# Mutating a nanobody against a Rhodospirillales PAS domain protein

The surface this nanobody covers is a patch of loops and helix segments on a PAS domain-containing protein from Rhodospirillales. It mixes aromatic rings, glycines and prolines with charged side chains, several of them arginines.

Target: MVESSSDNQKNKASPRYITSRALLANCHPKIAEIFHYWNRKRGDRRMPSRSEIAPEDFVSHLPGILLVDVEGLDRNGVGIFRYRVVGTEEVALRGYDPTGRDVREGFFGPSLEDVIECYDYVRREGIFIYDPLEYETPDGRWRDESTIFLPLSEDGDTVSQIMVYSIKRDSKFTF

Starting nanobody: QVQLQESGGGLVQAGGSLRLSCAASGNTLSKYANGWYRQAPGKEREFVAAINPVGATIYADSVKGRFTISRDNAKNTVYLQMNSLKPEDTAVYYCASGFGYYWGQGTQVTVSS

Predicted starting complex, target first:
């Protein structure tokens, strides 16, 4: 069955996402560092396994790291995601610690629907995405972060976890 | 354009209660996380409570059991019920939508002993 244009919105809803090495042309150095690490660990495979990811190799990134488990699919075929690791900077910026919660219940950021779409796109495709997006609010103040989503797999095909790294640019408004 | 308007602040004696309201125009609050933050003089703004699109809630440890966040979708309004108020709850309370994409102007809450 050919999917409708609304079903194709999942793929079209990511035109700002970068899914190739082109991300390196215009990204924060720390994004490049964690991408190169992940890319090196996977080698010729689509994704590295969790056991190949050693936190001691990227200590300076850990405060901005999320690790999300993929716990299967819901009744609509969308991934079920759970926060497993939440870096200390992410906890501090949020003002709460969502560790252990299902993402649908533990995400209190700008758009739950968008974050689920992002995780589910990564799960379905088994590829990294880089979101360079910076939002300008209607009052002219910026709310922004650059985020990279790096899938992990235990069998080479099924995404079992997603490692996420966010770097914030300076903003007048945080938590 | 989105606008958030807080109301319900004021002066109250310790042990008392207040209910803050945040009415929104220009968006549908139930599609976003909505929250309350507060800022006391000389301190950084701190998180108080939030409710997300599926109705999950989370609270700062300092207000758990005393404050309750809720949402009325028909009125496009988020509430913060504040019970057992303490002098340390004195602050300007801000409503936020989209985790800080939109902010209200703030409403003063003063708790006297």
């Amino acid at each position: 069955m050919v999917e409708s244009s609304s079903d194709n919105q999942k793929n079209k809803a990511s035109p700002r996402y970068i899914t190739s090495r082109a991300l390196l042309a215009n990204c924060h150095p720390k994004i490049a560092e964690i991408f190169h690490y992940w890319n090196r660990k996977r080698g010729d495979r689509r994704m590295p396994s969790r056991s190949e990811i050693a936190p001691e190799d990227f200590v300076s990134h850990l405060p901005g790291i999320l690790l999300v488990d993929v716990e299967g699919l819901d009744r609509n075929g969308v991934g079920i995601f759970r926060y497993r690791v939440v870096g200390t900077e992410e906890v501090a910026l949020r003002g709460y610690d969502p560790t252990g919660r299902d993402v649908r219940e533990g995400f209190f950021g700008p758009s739950l629907e968008d974050v689920i779409e992002c995780y589910d796109y990564v799960r379905r495709e088994g590829i990294f995405i880089y979101d360079p997006l910076e939002y300008e609010t209607p009052d002219g103040r910026w709310r922004d972060e650059s985020t990279i989503f790096l899938p992990l797999s235990e069998d080479g095909d099924t995404v079992s976890q997603i490692m996420v790294y966010s770097i914030k640019r300076d903003s007048k408004f945080t938590f | 354009q989105v606008q958030l308007q807080e109301s319900g602040g004021g002066l109250v004696q310790a042990g008392g209660s207040l209910r803050l309201s945040c009415a929104a125009s220009g968006n549908t609050l139930s599609k976003y996380a909505n929250g309350w933050y507060r800022q006391a003089p000389g301190k950084e703004r701190e998180f108080v409570a939030a409710i997300n699109p599926v109705g999950a809630t989370i609270y700062a440890d300092s207000v758990k059991g005393r404050f309750t966040i809720s949402r009325d979708n028909a009125k496009n309004t988020v509430y913060l019920q504040m019970n057992s108020l303490k002098p340390e709850d004195t602050a300007v309370y801000y409503c936020a939508s989209g985790f800080g994409y939109y902010w209200g102007q703030g409403t003063q809450v003063t708790v006297s002993s």

All structures here are computed, and every change in binding is a prediction, not a measurement. Numbering runs sequentially along each chain, with no antibody scheme. The starting design has no reliably predicted position on the target.

## The three CDR loops

Step 1 changes isoleucine 51 to phenylalanine in CDR2 and tyrosine 102 to isoleucine in CDR3, and ranks lower than the start. Neither design docks convincingly, so contacts cannot explain the difference.

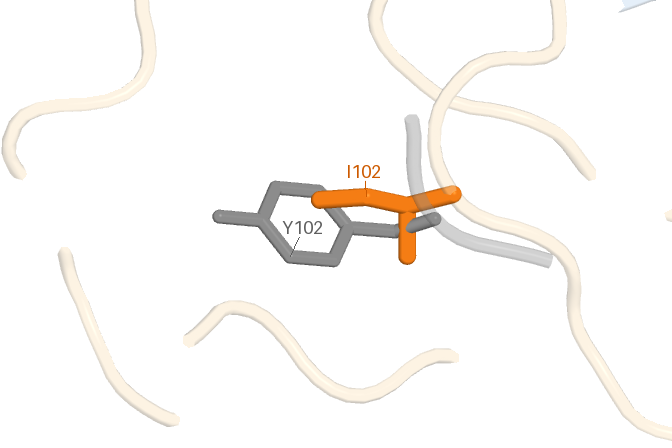
Tyrosine 102 to isoleucine, old binder overlaid on the new pose, with the old side chain gray, the new one orange and no target residue (blue in these close-ups) near enough to draw. Throughout, dashed lines are the polar contacts of just the one model drawn; a bond that most other predictions lack is treated as absent in the text.

Step 2, alanine 33 to glutamine in CDR1 with proline 53 to leucine in CDR2, is predicted to bind worse. The larger side chains leave the placement uncertain.

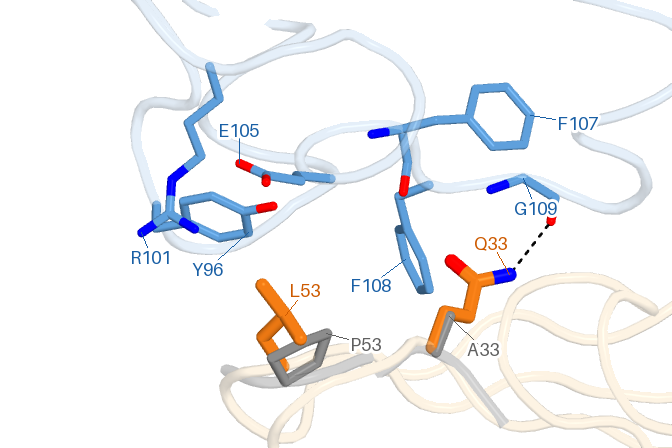
Alanine 33 to glutamine and proline 53 to leucine, old binder overlaid on the new pose, with target Tyr96, Phe107 and Phe108.

Step 3, proline 53 to lysine, comes out behind in the prediction. There is again no dependable interface to interpret.

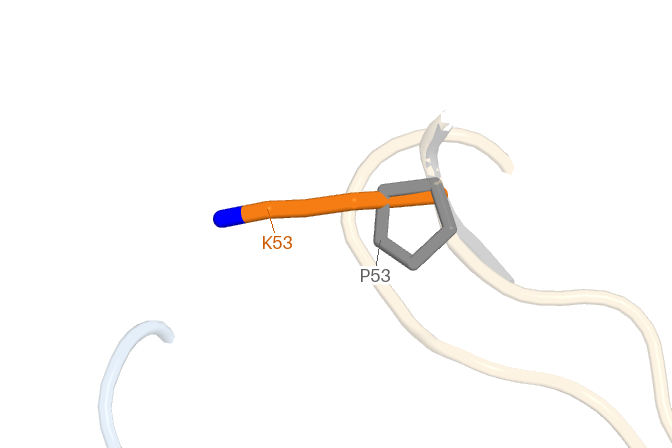
Proline 53 to lysine, old binder overlaid on the new pose, with no target residue near enough to draw.

Step 4 takes phenylalanine 99 to tryptophan in CDR3 and scores below the start. The bigger ring does not settle the binding mode.

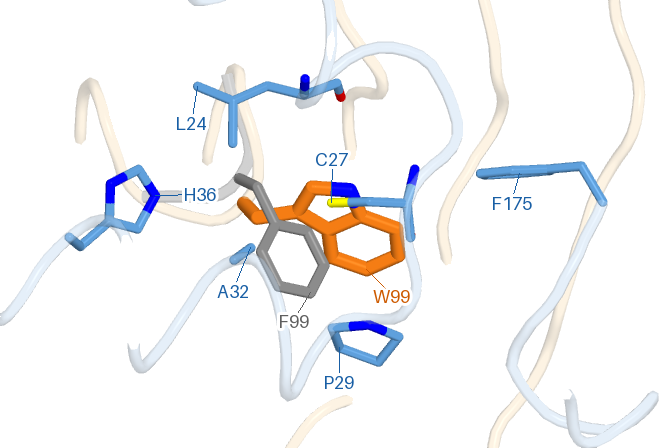
Phenylalanine 99 to tryptophan, old binder overlaid on the new pose, with target Leu24, Pro29 and His36.

Step 5 pairs alanine 33 to leucine with glycine 98 to glutamate in CDR3, and ranks lower. Its pose is also unresolved, and the start remains the best design so far.

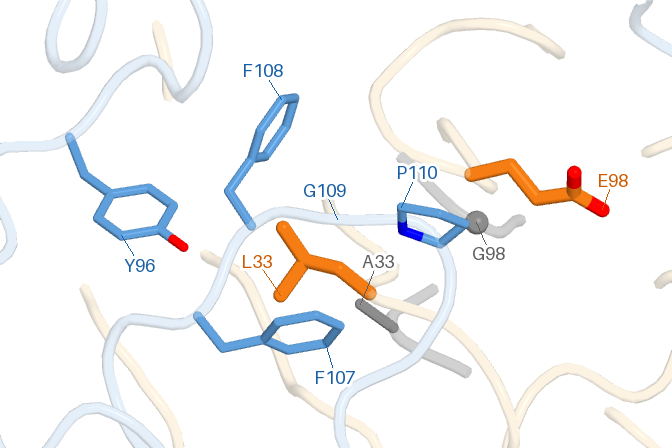
Alanine 33 to leucine and glycine 98 to glutamate, with target Tyr96, Phe108 and Pro110.

## CDR3 position 100 and its surroundings

Step 6, glycine 100 to arginine, is predicted to bind far better and is carried forward. A defined pose appears, with Arg100 hydrogen-bonding to the backbone of target Leu93. A long hydrogen-bond donor can reach a carbonyl that glycine cannot, which plausibly anchors the loop.

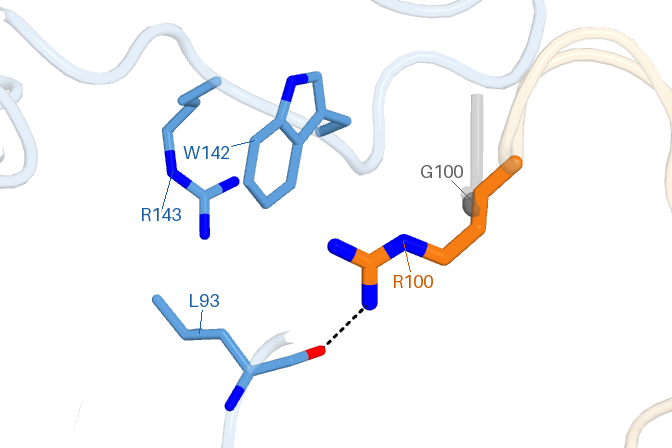
Glycine 100 to arginine, with target Leu93, Trp142 and Arg143.

Step 7 changes arginine 100 to phenylalanine and tyrosine 101 to tryptophan, and ranks far lower. Previously Arg100 bonded to target Leu93, and Tyr101 lay against target Tyr135, Thr137 and Pro138; now no pose is trustworthy. Phenylalanine's ring cannot donate that bond, though the bulkier tryptophan may share the blame.

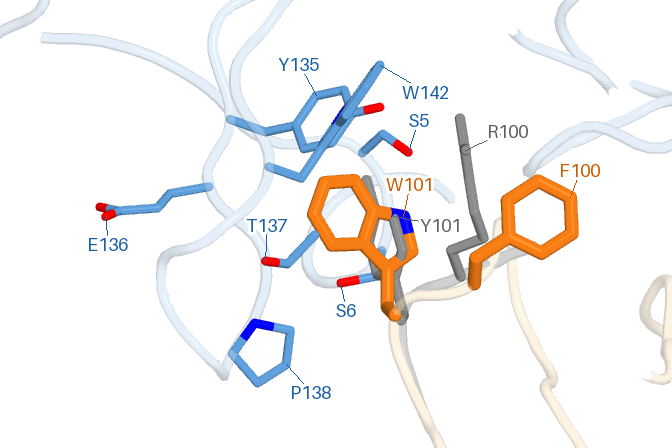
Arginine 100 to phenylalanine and tyrosine 101 to tryptophan, overlaid on the earlier pose, with target Tyr135, Pro138 and Trp142.

Step 8, threonine 57 to aspartate in CDR2 with arginine 100 to lysine, scores above the best design so far and replaces it. Lysine keeps the bond to target Leu93, and the backbone at position 57 still bonds to target Arg101. Aspartate may suit that positive neighbor, but these unchanged contacts do not show which mutation helps.

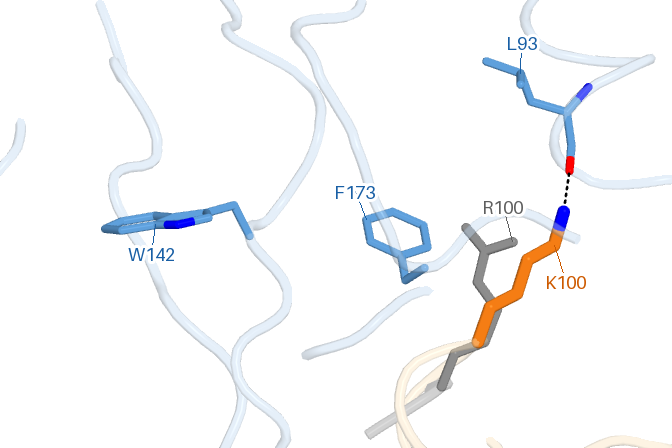
Arginine 100 to lysine, with target Leu93, Trp142 and Phe173.

## CDR2 and nearby CDR1

Step 9 combines tyrosine 32 to phenylalanine in CDR1 with aspartate 57 to lysine, and is expected to be a weaker binder. Either ring only grazes target Pro110, the backbone bond to target Arg101 persists, and binder Val54 gains contact with target Leu112. A positive charge near Arg101 may be the cost, though it is not tested alone.

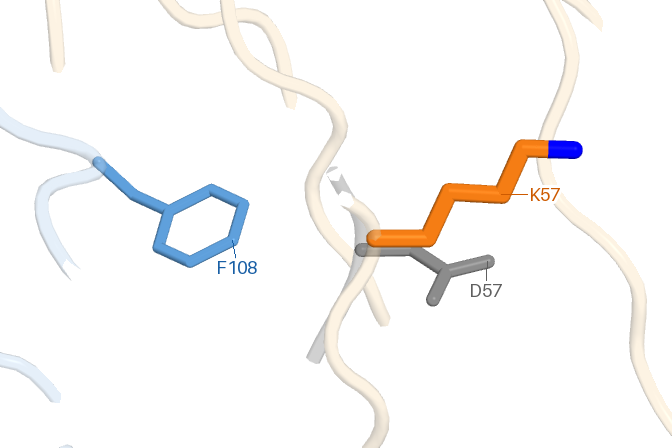
Aspartate 57 to lysine, with target Phe108.

Step 10, alanine 50 to valine, comes out far behind in the prediction. Both residues rest against target Phe108, but framework Phe47 now loses target Gly95 and Tyr96, and Asp57 loses its bond to target Arg101. The branched side chain probably wedges a close fit apart.

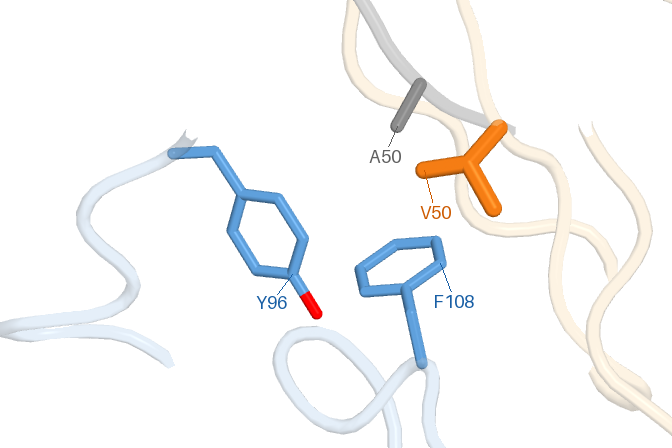
Alanine 50 to valine, with target Tyr96 and Phe108.

Step 11, alanine 56 to valine, is predicted to bind far worse. Alanine contacts target Glu105; valine adds Phe108, and binder Phe99 picks up target Arg94. Yet the same Phe47 and Asp57 contacts disappear, suggesting that extra bulk here also displaces more useful interactions.

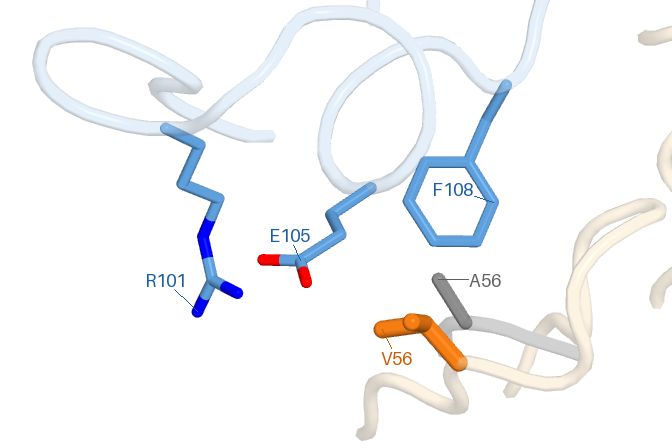
Alanine 56 to valine, with target Arg101, Glu105 and Phe108.

## Across CDR2 and CDR3

Step 12 returns aspartate 57 to threonine and changes tyrosine 101 to aspartate, and ranks lower. Position 57 keeps its backbone bond. Tyr101 lay against target Pro110, Tyr135, Thr137 and Arg143, whereas Asp101 forms a salt bridge with Arg143 and a backbone hydrogen bond to target Arg141. The pose moves, and binder Phe99 meets target Arg94. The polar links may not repay the lost aromatic packing, but removing Asp57 could also matter.

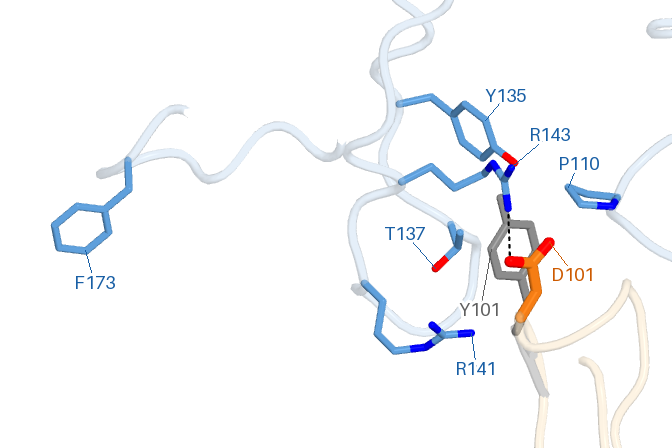
Tyrosine 101 to aspartate, with target Tyr135, Arg141 and Arg143.

Step 13, asparagine 52 to valine with phenylalanine 99 to glutamine, scores far below the best design so far. Asn52 had hydrogen-bonded to the backbone of target Arg104 and Phe107 and touched Phe108, while Phe99 covered target Gly109 and Pro110. Valine cannot make those bonds and glutamine lacks the flat ring; either loss could explain why the pose becomes unreliable.

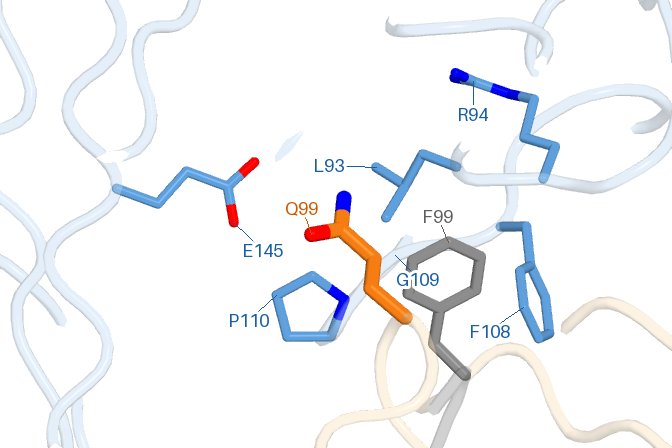
Phenylalanine 99 to glutamine, with target Phe108, Gly109 and Pro110.

Step 14 changes isoleucine 51 to valine and valine 54 to aspartate, and is expected to be a far weaker binder. Ile51 only brushed target Phe108, and Val54 target Arg104 and Leu112, yet the variant has no credible pose. Such light contacts explain little; an altered CDR2 shape is one possibility.

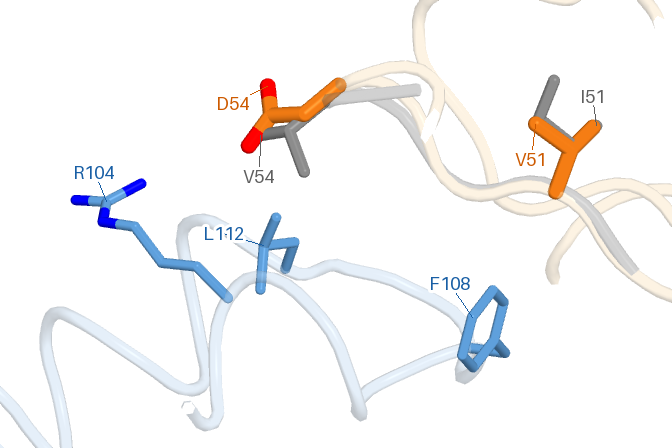
Isoleucine 51 to valine and valine 54 to aspartate, overlaid on the earlier pose, with target Arg104, Phe108 and Leu112.

Step 15, valine 54 to isoleucine with glycine 98 to arginine, is predicted to bind better and is kept. The longer Ile54 settles against target Arg104, which valine only skimmed. Gly98 grazed target Pro110, while Arg98 makes no stable target contact. Binder Phe99 and Lys100 both gain target Trp142, and Tyr101 loses Pro110. The new packing may explain the gain, but neither mutation is isolated.

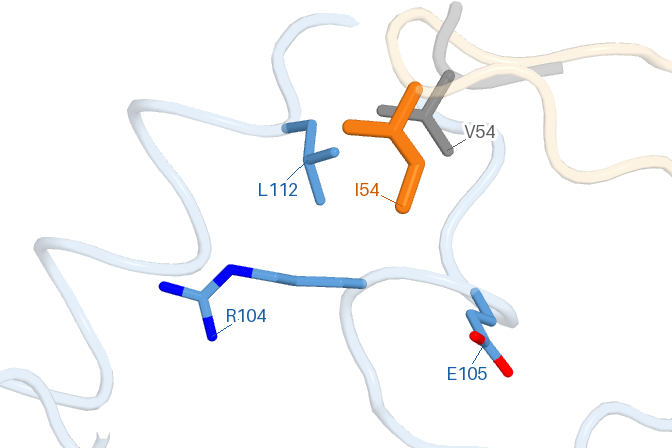
Valine 54 to isoleucine, with target Arg104, Glu105 and Leu112.

## The interface as a whole

The step 15 design is the best overall. It carries Ile54, Asp57, Arg98 and Lys100, ranks far higher than the start and has a confidently predicted interface.

Final nanobody: QVQLQESGGGLVQAGGSLRLSCAASGNTLSKYANGWYRQAPGKEREFVAAINPIGADIYADSVKGRFTISRDNAKNTVYLQMNSLKPEDTAVYYCASRFKYYWGQGTQVTVSS

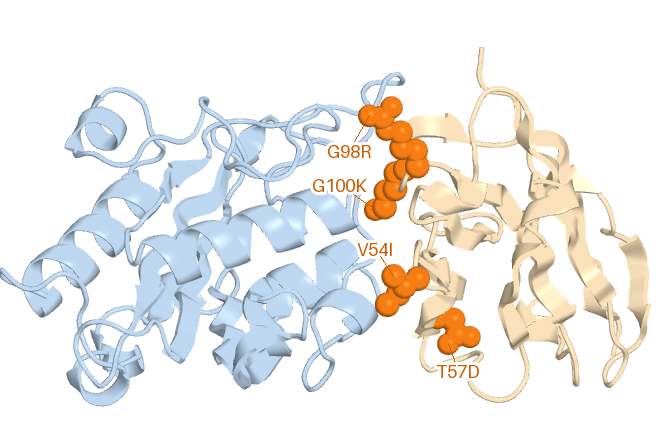
The final complex, target pale blue and binder pale orange, with side chains that differ from the start as orange spheres.

The predictions favor a close fit around target Phe108, which binder Ala33, Ala50, Asn52, Ile58 and Phe99 surround. Framework Phe47 covers target Gly95 and Tyr96, and Ile58 also reaches Tyr96 and Arg101.

At position 100, they favor a long, positive side chain, which bonds to target Leu93 in earlier designs and lies against Trp142 in the final one. On evidence from paired mutations, they also favor aromatic Phe99 and Tyr101, hydrogen-bonding Asn52, a hydrophobic residue at 54 and aspartate at 57.

The clearest thing to avoid is added bulk at 50 or 56, where even valine in place of alanine is predicted to weaken binding sharply.